Designing a minibinder for the CPS-53 (KpLE1) prophage protein

The target is a protein of the CPS-53 (KpLE1) prophage, or possibly one domain of it. The site spans several strands, the neighbouring loops and a little helix, mixing nonpolar side chains with charged ones.

Target sequence: MASERSTDVQAFIGELDGGVFETKIGAVLSEVASGVMNTKTKGKVSLNLEIEPFDENRVKIKHKLSYVRPTNRGKISEEDTTETPMYVNRGGRLTILQEDQGQLLTLAGEPDGKLRAAGR

Starting sequence of the 71-residue binder: SVKELIEYIKEVLEYAEERYKKDPSEKNRKAVSELKKLLKMVEFDVKNGYGEKFFDESKRILQMIINRRLN

At the outset, the binder's second helix lays Glu34 and Lys37 against target Leu97 and Met41 against target Tyr87. Its third helix sets Tyr50 and Phe54 against the target's own Phe54, and Ile61 against target Ile96. All structures and binding effects here come from computation rather than measurement. Every change is in the binder, and each mutant is made from and compared with the running best.

Q: Does changing Lys36 to Gln and Phe44 to Arg impair binding?

A: No, predicted binding improves. Both sit in the second helix, where position 36 has no steady target contact before or after. Phe44 grazes target Asp55 and Arg58, while Arg44, in a shifted pose, grazes target Asn57 and Gln98. Arginine may suit these polar surroundings better, but such light contacts explain little, and neither change is tested alone. Both carry forward.

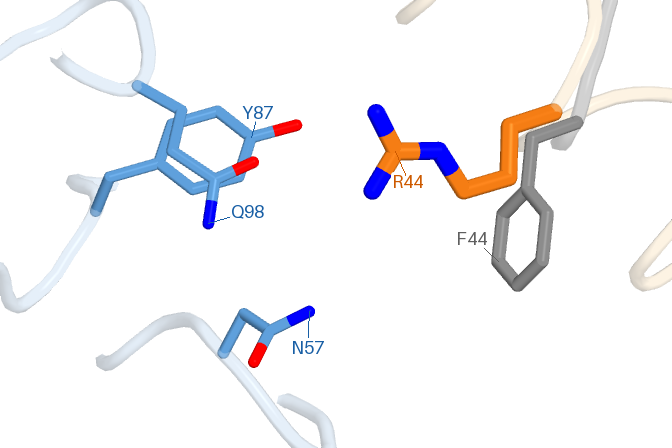
Phe44 to Arg, with the old side chain gray, the new one orange, and target Asn57, Tyr87 and Gln98 blue. Only one of the repeated predictions is pictured each time, with dashes for its possible hydrogen bonds; the discussion ignores those that don't recur across predictions.

Q: What is the effect of Ser33 to Asn and Glu57 to Met on affinity?

A: Predicted affinity increases greatly. Neither old residue holds a steady contact. Asn33 now brushes target Asp100, and Met57, in the third helix, nestles against target Asp17, Thr84, Pro85 and Ile96. A flexible nonpolar chain plausibly fits there better than an acid, though the gain belongs to the pair. The pose shifts, and binder Arg44 gains a salt bridge to target Asp55. Both changes are kept.

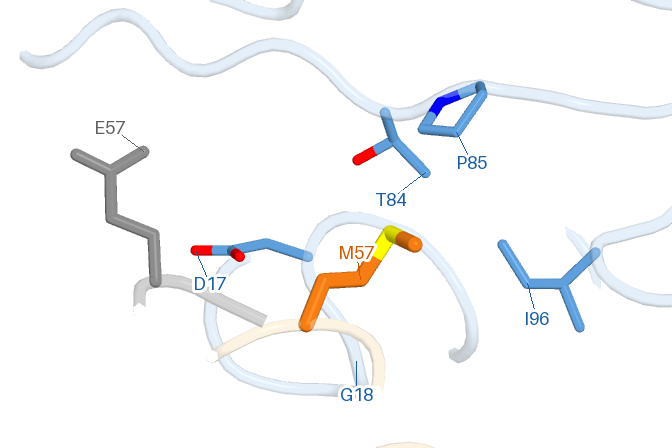
Glu57 to Met, with target Asp17, Thr84, Pro85 and Ile96.

Q: What verdict would you give Phe54 to Val with Ile61 to Leu?

A: Unfavourable; modelled binding goes down sharply. Binder Phe54 rests on target Phe54 and Pro85, whereas the smaller valine hardly reaches the target's ring. Leu61 keeps the contact with target Ile96 but loses Gly18, and the pose shifts. Side-chain size and shape probably matter here, beyond being nonpolar.

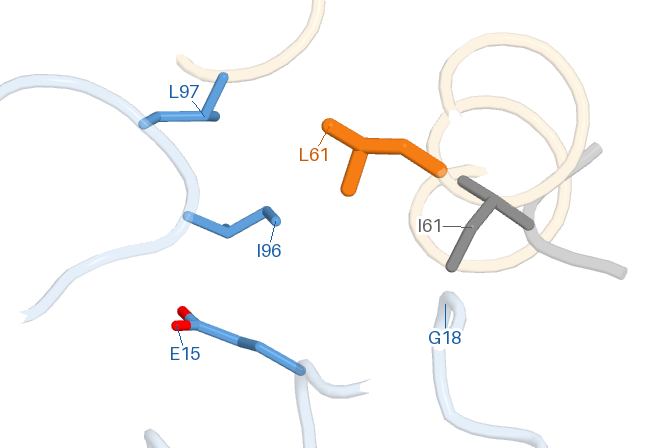
Ile61 to Leu, with target Glu15, Gly18, Ile96 and Leu97.

Q: Does Phe55 to Ala give the target a stronger partner than the running best?

A: Yes, a stronger partner is predicted. Neither side chain at this third-helix position steadily touches the target, and binder Met41 loses its contact with target Leu97, so the contacts do not explain the gain. Ala55 joins the running best.

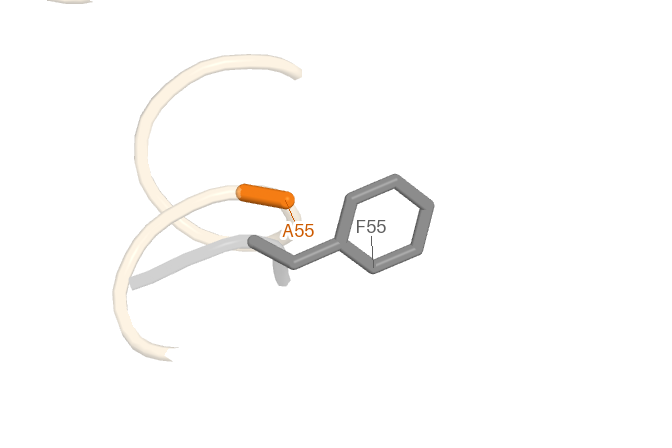
Phe55 to Ala, with no target residue near enough to draw.

Q: What does Leu38 to Glu do to affinity?

A: It greatly reduces predicted affinity. Leu38, in the second helix, lies against target Leu97, and the mutant cannot be placed reliably on the target. The likely cost is putting a charge where two nonpolar side chains meet.

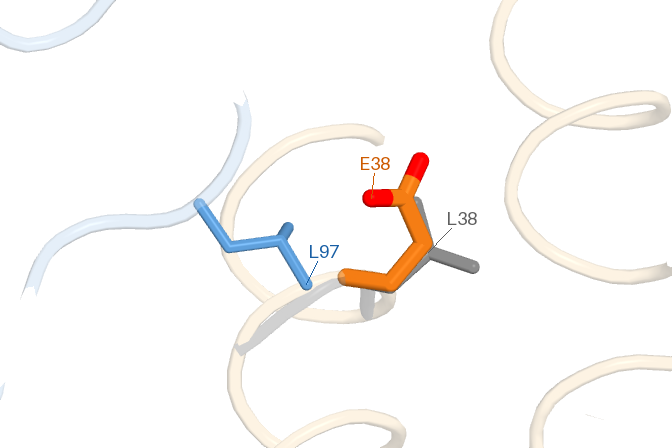
Leu38 to Glu, with target Leu97.

Q: Does changing Met64 to Phe and Ile65 to Ser impair binding?

A: Yes, computed binding is severely impaired. Late in the third helix, Met64 covers target Gly18 and Ile65 skims target Leu97. The mutant has no dependable pose. A rigid ring may fit poorly against glycine's backbone, or serine may weaken the helix.

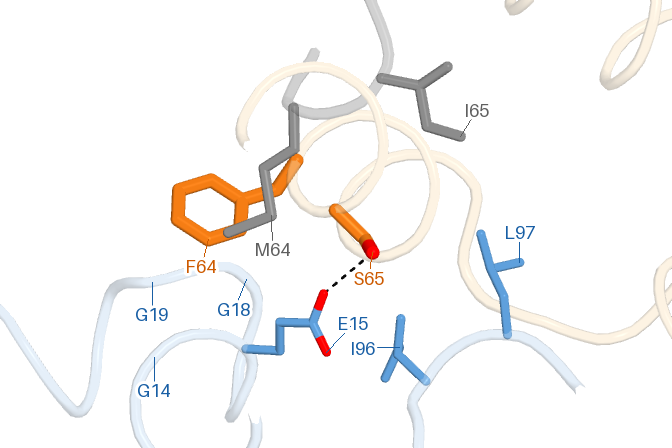
Met64 to Phe and Ile65 to Ser, with target Glu15, Gly18, Ile96 and Leu97.

Q: How do Asp45 to Tyr and Phe54 to Leu affect affinity?

A: Expected affinity decreases steeply. The changes remove the acid that pairs with target Arg58 and the ring that meets target Phe54 and Pro85. Either loss could be responsible, and the mutant's placement is too uncertain to show new contacts.

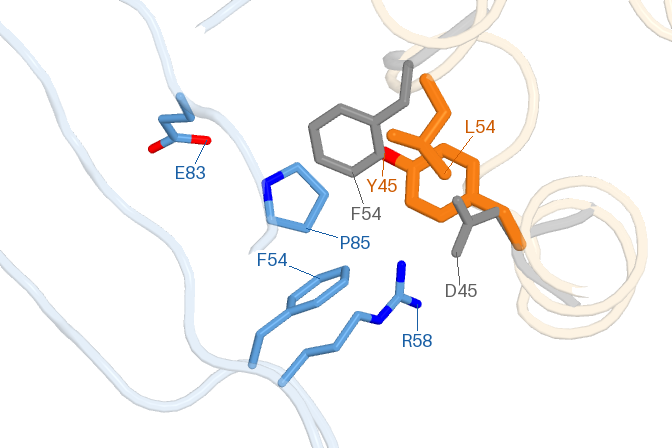
Asp45 to Tyr and Phe54 to Leu, with target Phe54, Arg58, Glu83 and Pro85.

Q: What is your verdict on Leu38 to Tyr with Ile65 to Val?

A: Unfavourable; predicted binding falls a long way. Tyr38 still leans on target Leu97, and Val65 still skims it. However, the pose shifts, parting binder Met57 from target Ile96 and binder Ile61 from target Gly18. The bulkier tyrosine may displace the binder, and a new salt bridge from binder Arg68 to target Glu15 does not appear to compensate.

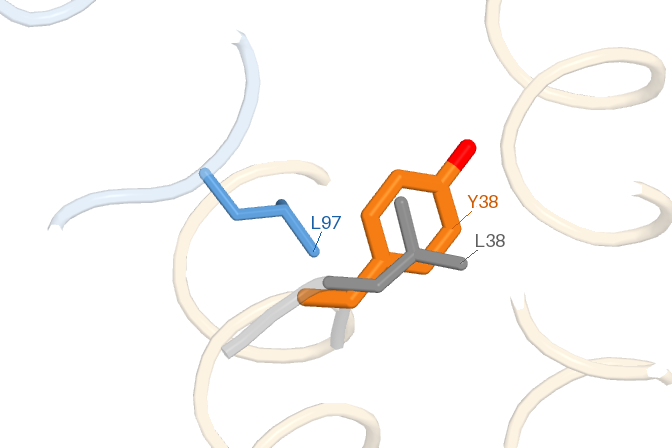
Leu38 to Tyr, with target Leu97.

Q: Could you check whether Arg44 to Lys with Tyr50 to Glu makes a stronger partner?

A: No stronger; a roughly equivalent one is predicted. Lys44 keeps the salt bridge to target Asp55 and trades a hydrogen bond to Asn57 for a bridge to Glu56, suggesting that either positive residue serves. Glu50, like tyrosine, lies against target Phe54, perhaps through its carbon stem. The running best stays as it is.

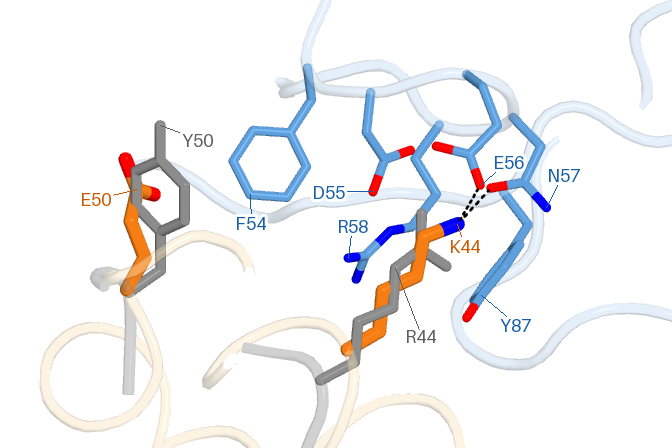
Arg44 to Lys and Tyr50 to Glu, with target Phe54, Asp55, Glu56 and Asn57.

Q: What do Arg60 to Asn and Ile61 to Lys do to affinity?

A: They reduce computed affinity drastically. Arg60 forms a salt bridge with target Asp17, hydrogen-bonds to its backbone and lies across Gly18 and Val20. Binder Ile61 meets target Gly18 and Ile96. No trustworthy pose emerges for the mutant, plausibly because asparagine lacks arginine's reach and charge, while lysine brings charge to a nonpolar contact.

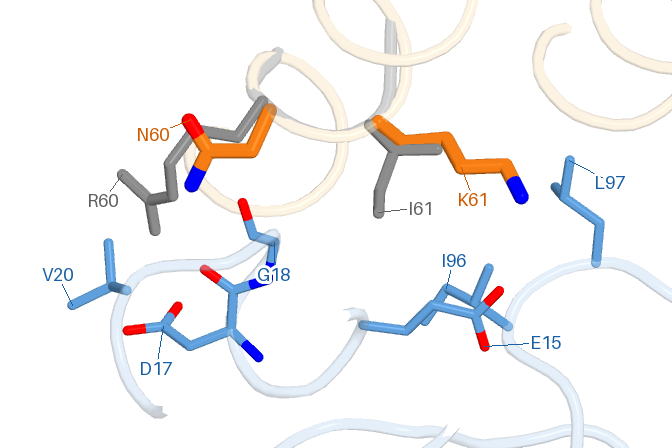
Arg60 to Asn and Ile61 to Lys, with target Asp17, Gly18, Val20 and Ile96.

Q: Does changing Tyr50 to Val and Met64 to Tyr impair binding?

A: Yes, modelled binding is badly impaired. Val50 only grazes target Phe54, and Tyr64 finds no steady replacement for methionine's contact with target Gly18. Binder Ile61 loses that glycine too. Valine may lack the reach of tyrosine or glutamate at 50, and a ring may again be awkward at 64.

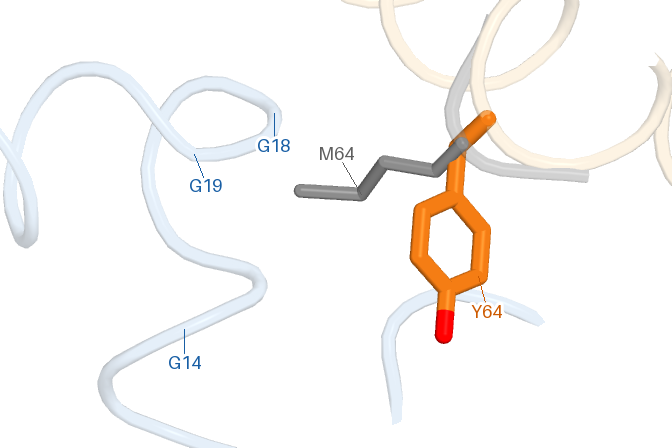
Met64 to Tyr, with target Gly14, Gly18 and Gly19.

Q: What is the effect of Arg44 to Phe and Met57 to Asp on affinity?

A: Predicted affinity decreases greatly, and the binder's placement becomes uncertain. Phenylalanine cannot reproduce the salt bridge to target Asp55. Aspartate puts a short acid where methionine spans target Asp17, Thr84, Pro85 and Ile96, probably sacrificing packing and repelling Asp17.

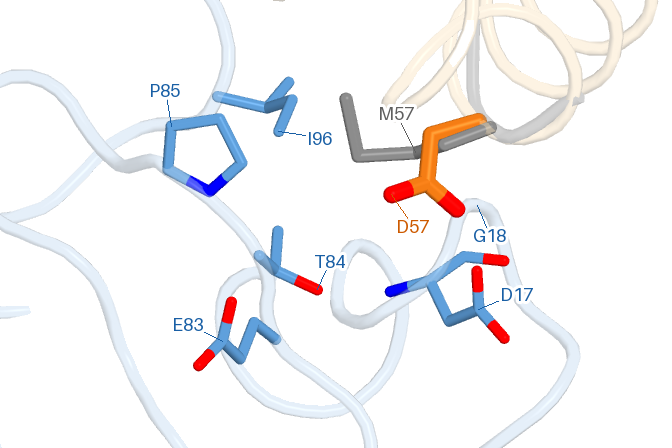
Met57 to Asp, with target Asp17, Thr84, Pro85 and Ile96.

Q: What verdict would you give Arg44 to Thr with Asp45 to Gln?

A: Unfavourable; computed binding drops sharply. Thr44 loses arginine's links to target Asp55 and Asn57, and Gln45 offers target Arg58 a hydrogen bond in place of a salt bridge. This edge of the site seems to want complementary charges more than polarity alone.

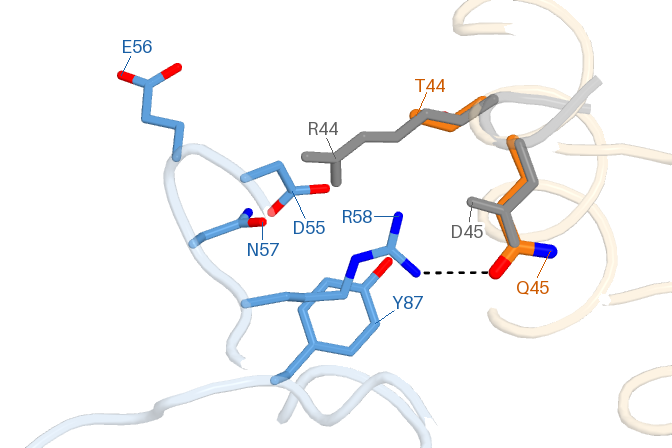
Arg44 to Thr and Asp45 to Gln, with target Asp55, Asn57 and Arg58.

Q: Does Ile61 to Pro give the target a stronger partner than the running best?

A: No, a far weaker one is predicted. Isoleucine fits against target Gly18 and Ile96, while the mutant settles into no convincing pose. Proline lacks the backbone hydrogen needed for helical bonding, so it probably distorts the third helix as well as giving up that fit.

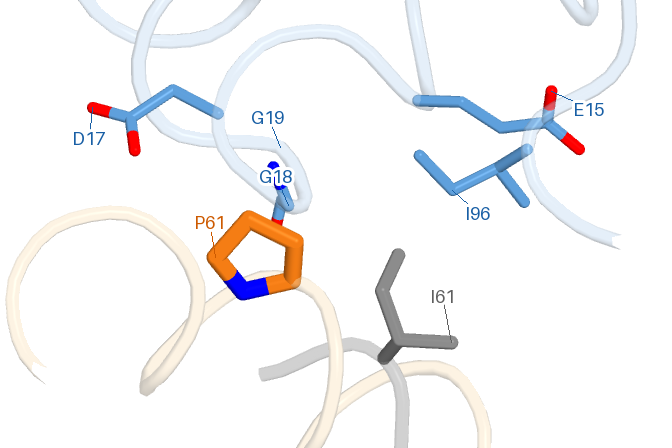
Ile61 to Pro, with target Asp17, Gly18 and Ile96.

Q: What do Glu34 to Leu and Tyr50 to Asn do to affinity?

A: They reduce expected affinity by a wide margin. Glu34 rests on target Leu97 and Tyr50 on target Phe54, but the mutant's contacts cannot be read reliably. Asparagine, like valine, may be too short at 50, although Leu34 could also be responsible.

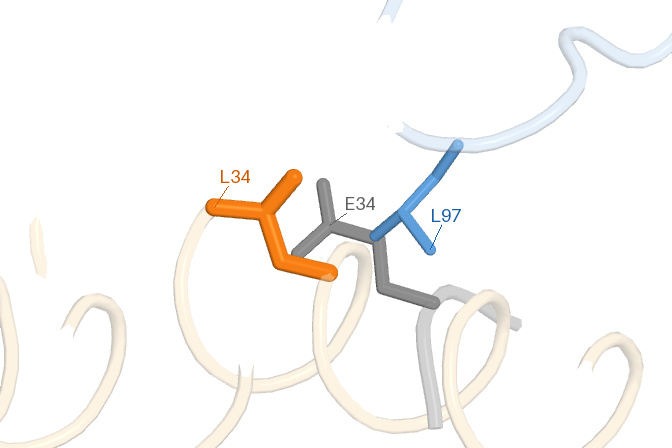
Glu34 to Leu, with target Leu97.

Q: Does changing Arg44 to Ser and Met64 to Tyr impair binding?

A: Yes, predicted binding is heavily impaired. Ser44 gives up target Asp55 and Asn57 and merely brushes Arg58. Tyr64 again has no steady contact, and in the shifted pose binder Ile61 leaves target Gly18. Both Tyr64 mutants share that loss, which points to the ring without isolating it.

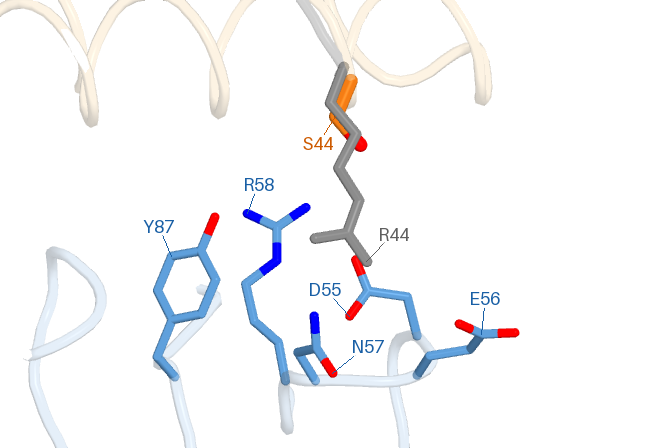
Arg44 to Ser, with target Asp55, Asn57 and Arg58.

Q: How do Lys53 to His and Ile65 to Val affect affinity?

A: Modelled affinity decreases. Lys53, in the third helix, forms a salt bridge with target Glu83 despite lying near the like-charged target Lys60. His53 scarcely reaches Glu83, while Val65 keeps a light touch on target Leu97. The lost bridge seems the likelier cause, though both mutants containing Val65 fare worse.

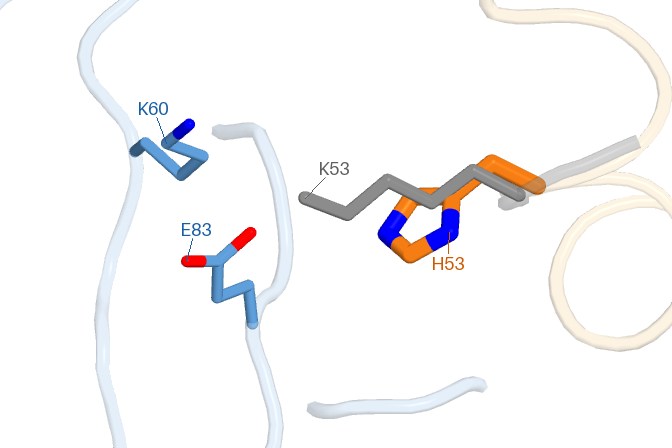
Lys53 to His, with target Lys60 and Glu83.

The overall best design carries Ser33 to Asn, Lys36 to Gln, Phe44 to Arg, Phe55 to Ala and Glu57 to Met. It is predicted to bind far better than the start, with a confidently modelled interface.

Final sequence: SVKELIEYIKEVLEYAEERYKKDPSEKNRKAVNELQKLLKMVERDVKNGYGEKFADMSKRILQMIINRRLN

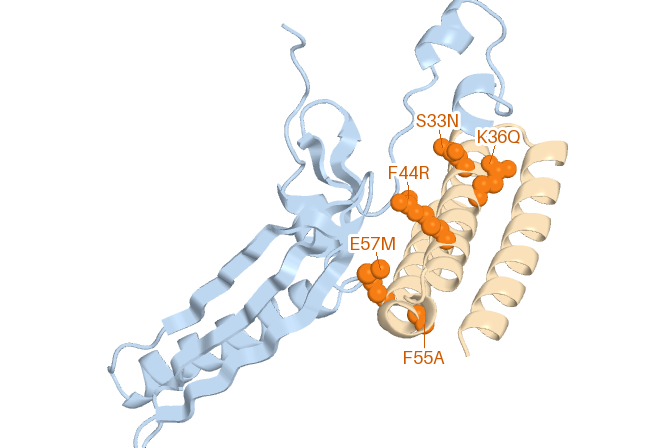
The whole final complex, with the target pale blue, the binder pale orange and side chains that differ from the start as orange spheres.

The predictions favour a closely fitted nonpolar centre: binder Leu38 on target Leu97, Met41 on target Tyr87, Phe54 on target Phe54 and Pro85, Met57 on target Pro85 and Ile96, Ile61 on target Gly18 and Ile96, and Met64 on target Gly18. Binder position 50 appears to need enough length to reach target Phe54.

Around that centre, they favour matched charges: binder Arg or Lys at 44 for target Asp55, Asp45 for target Arg58, Lys53 for target Glu83, and Arg60 for target Asp17. Binder Lys37 also pairs with target Asp100, though like Met41 it is never varied. Away from the interface, alanine is preferred to phenylalanine at binder position 55.

They disfavour glutamate at binder position 38 and proline at 61. Less certainly, since the evidence comes from paired changes, they also argue against rings at 38 or 64, acids at 57, smaller side chains at 54 and neutral residues in place of the salt bridges.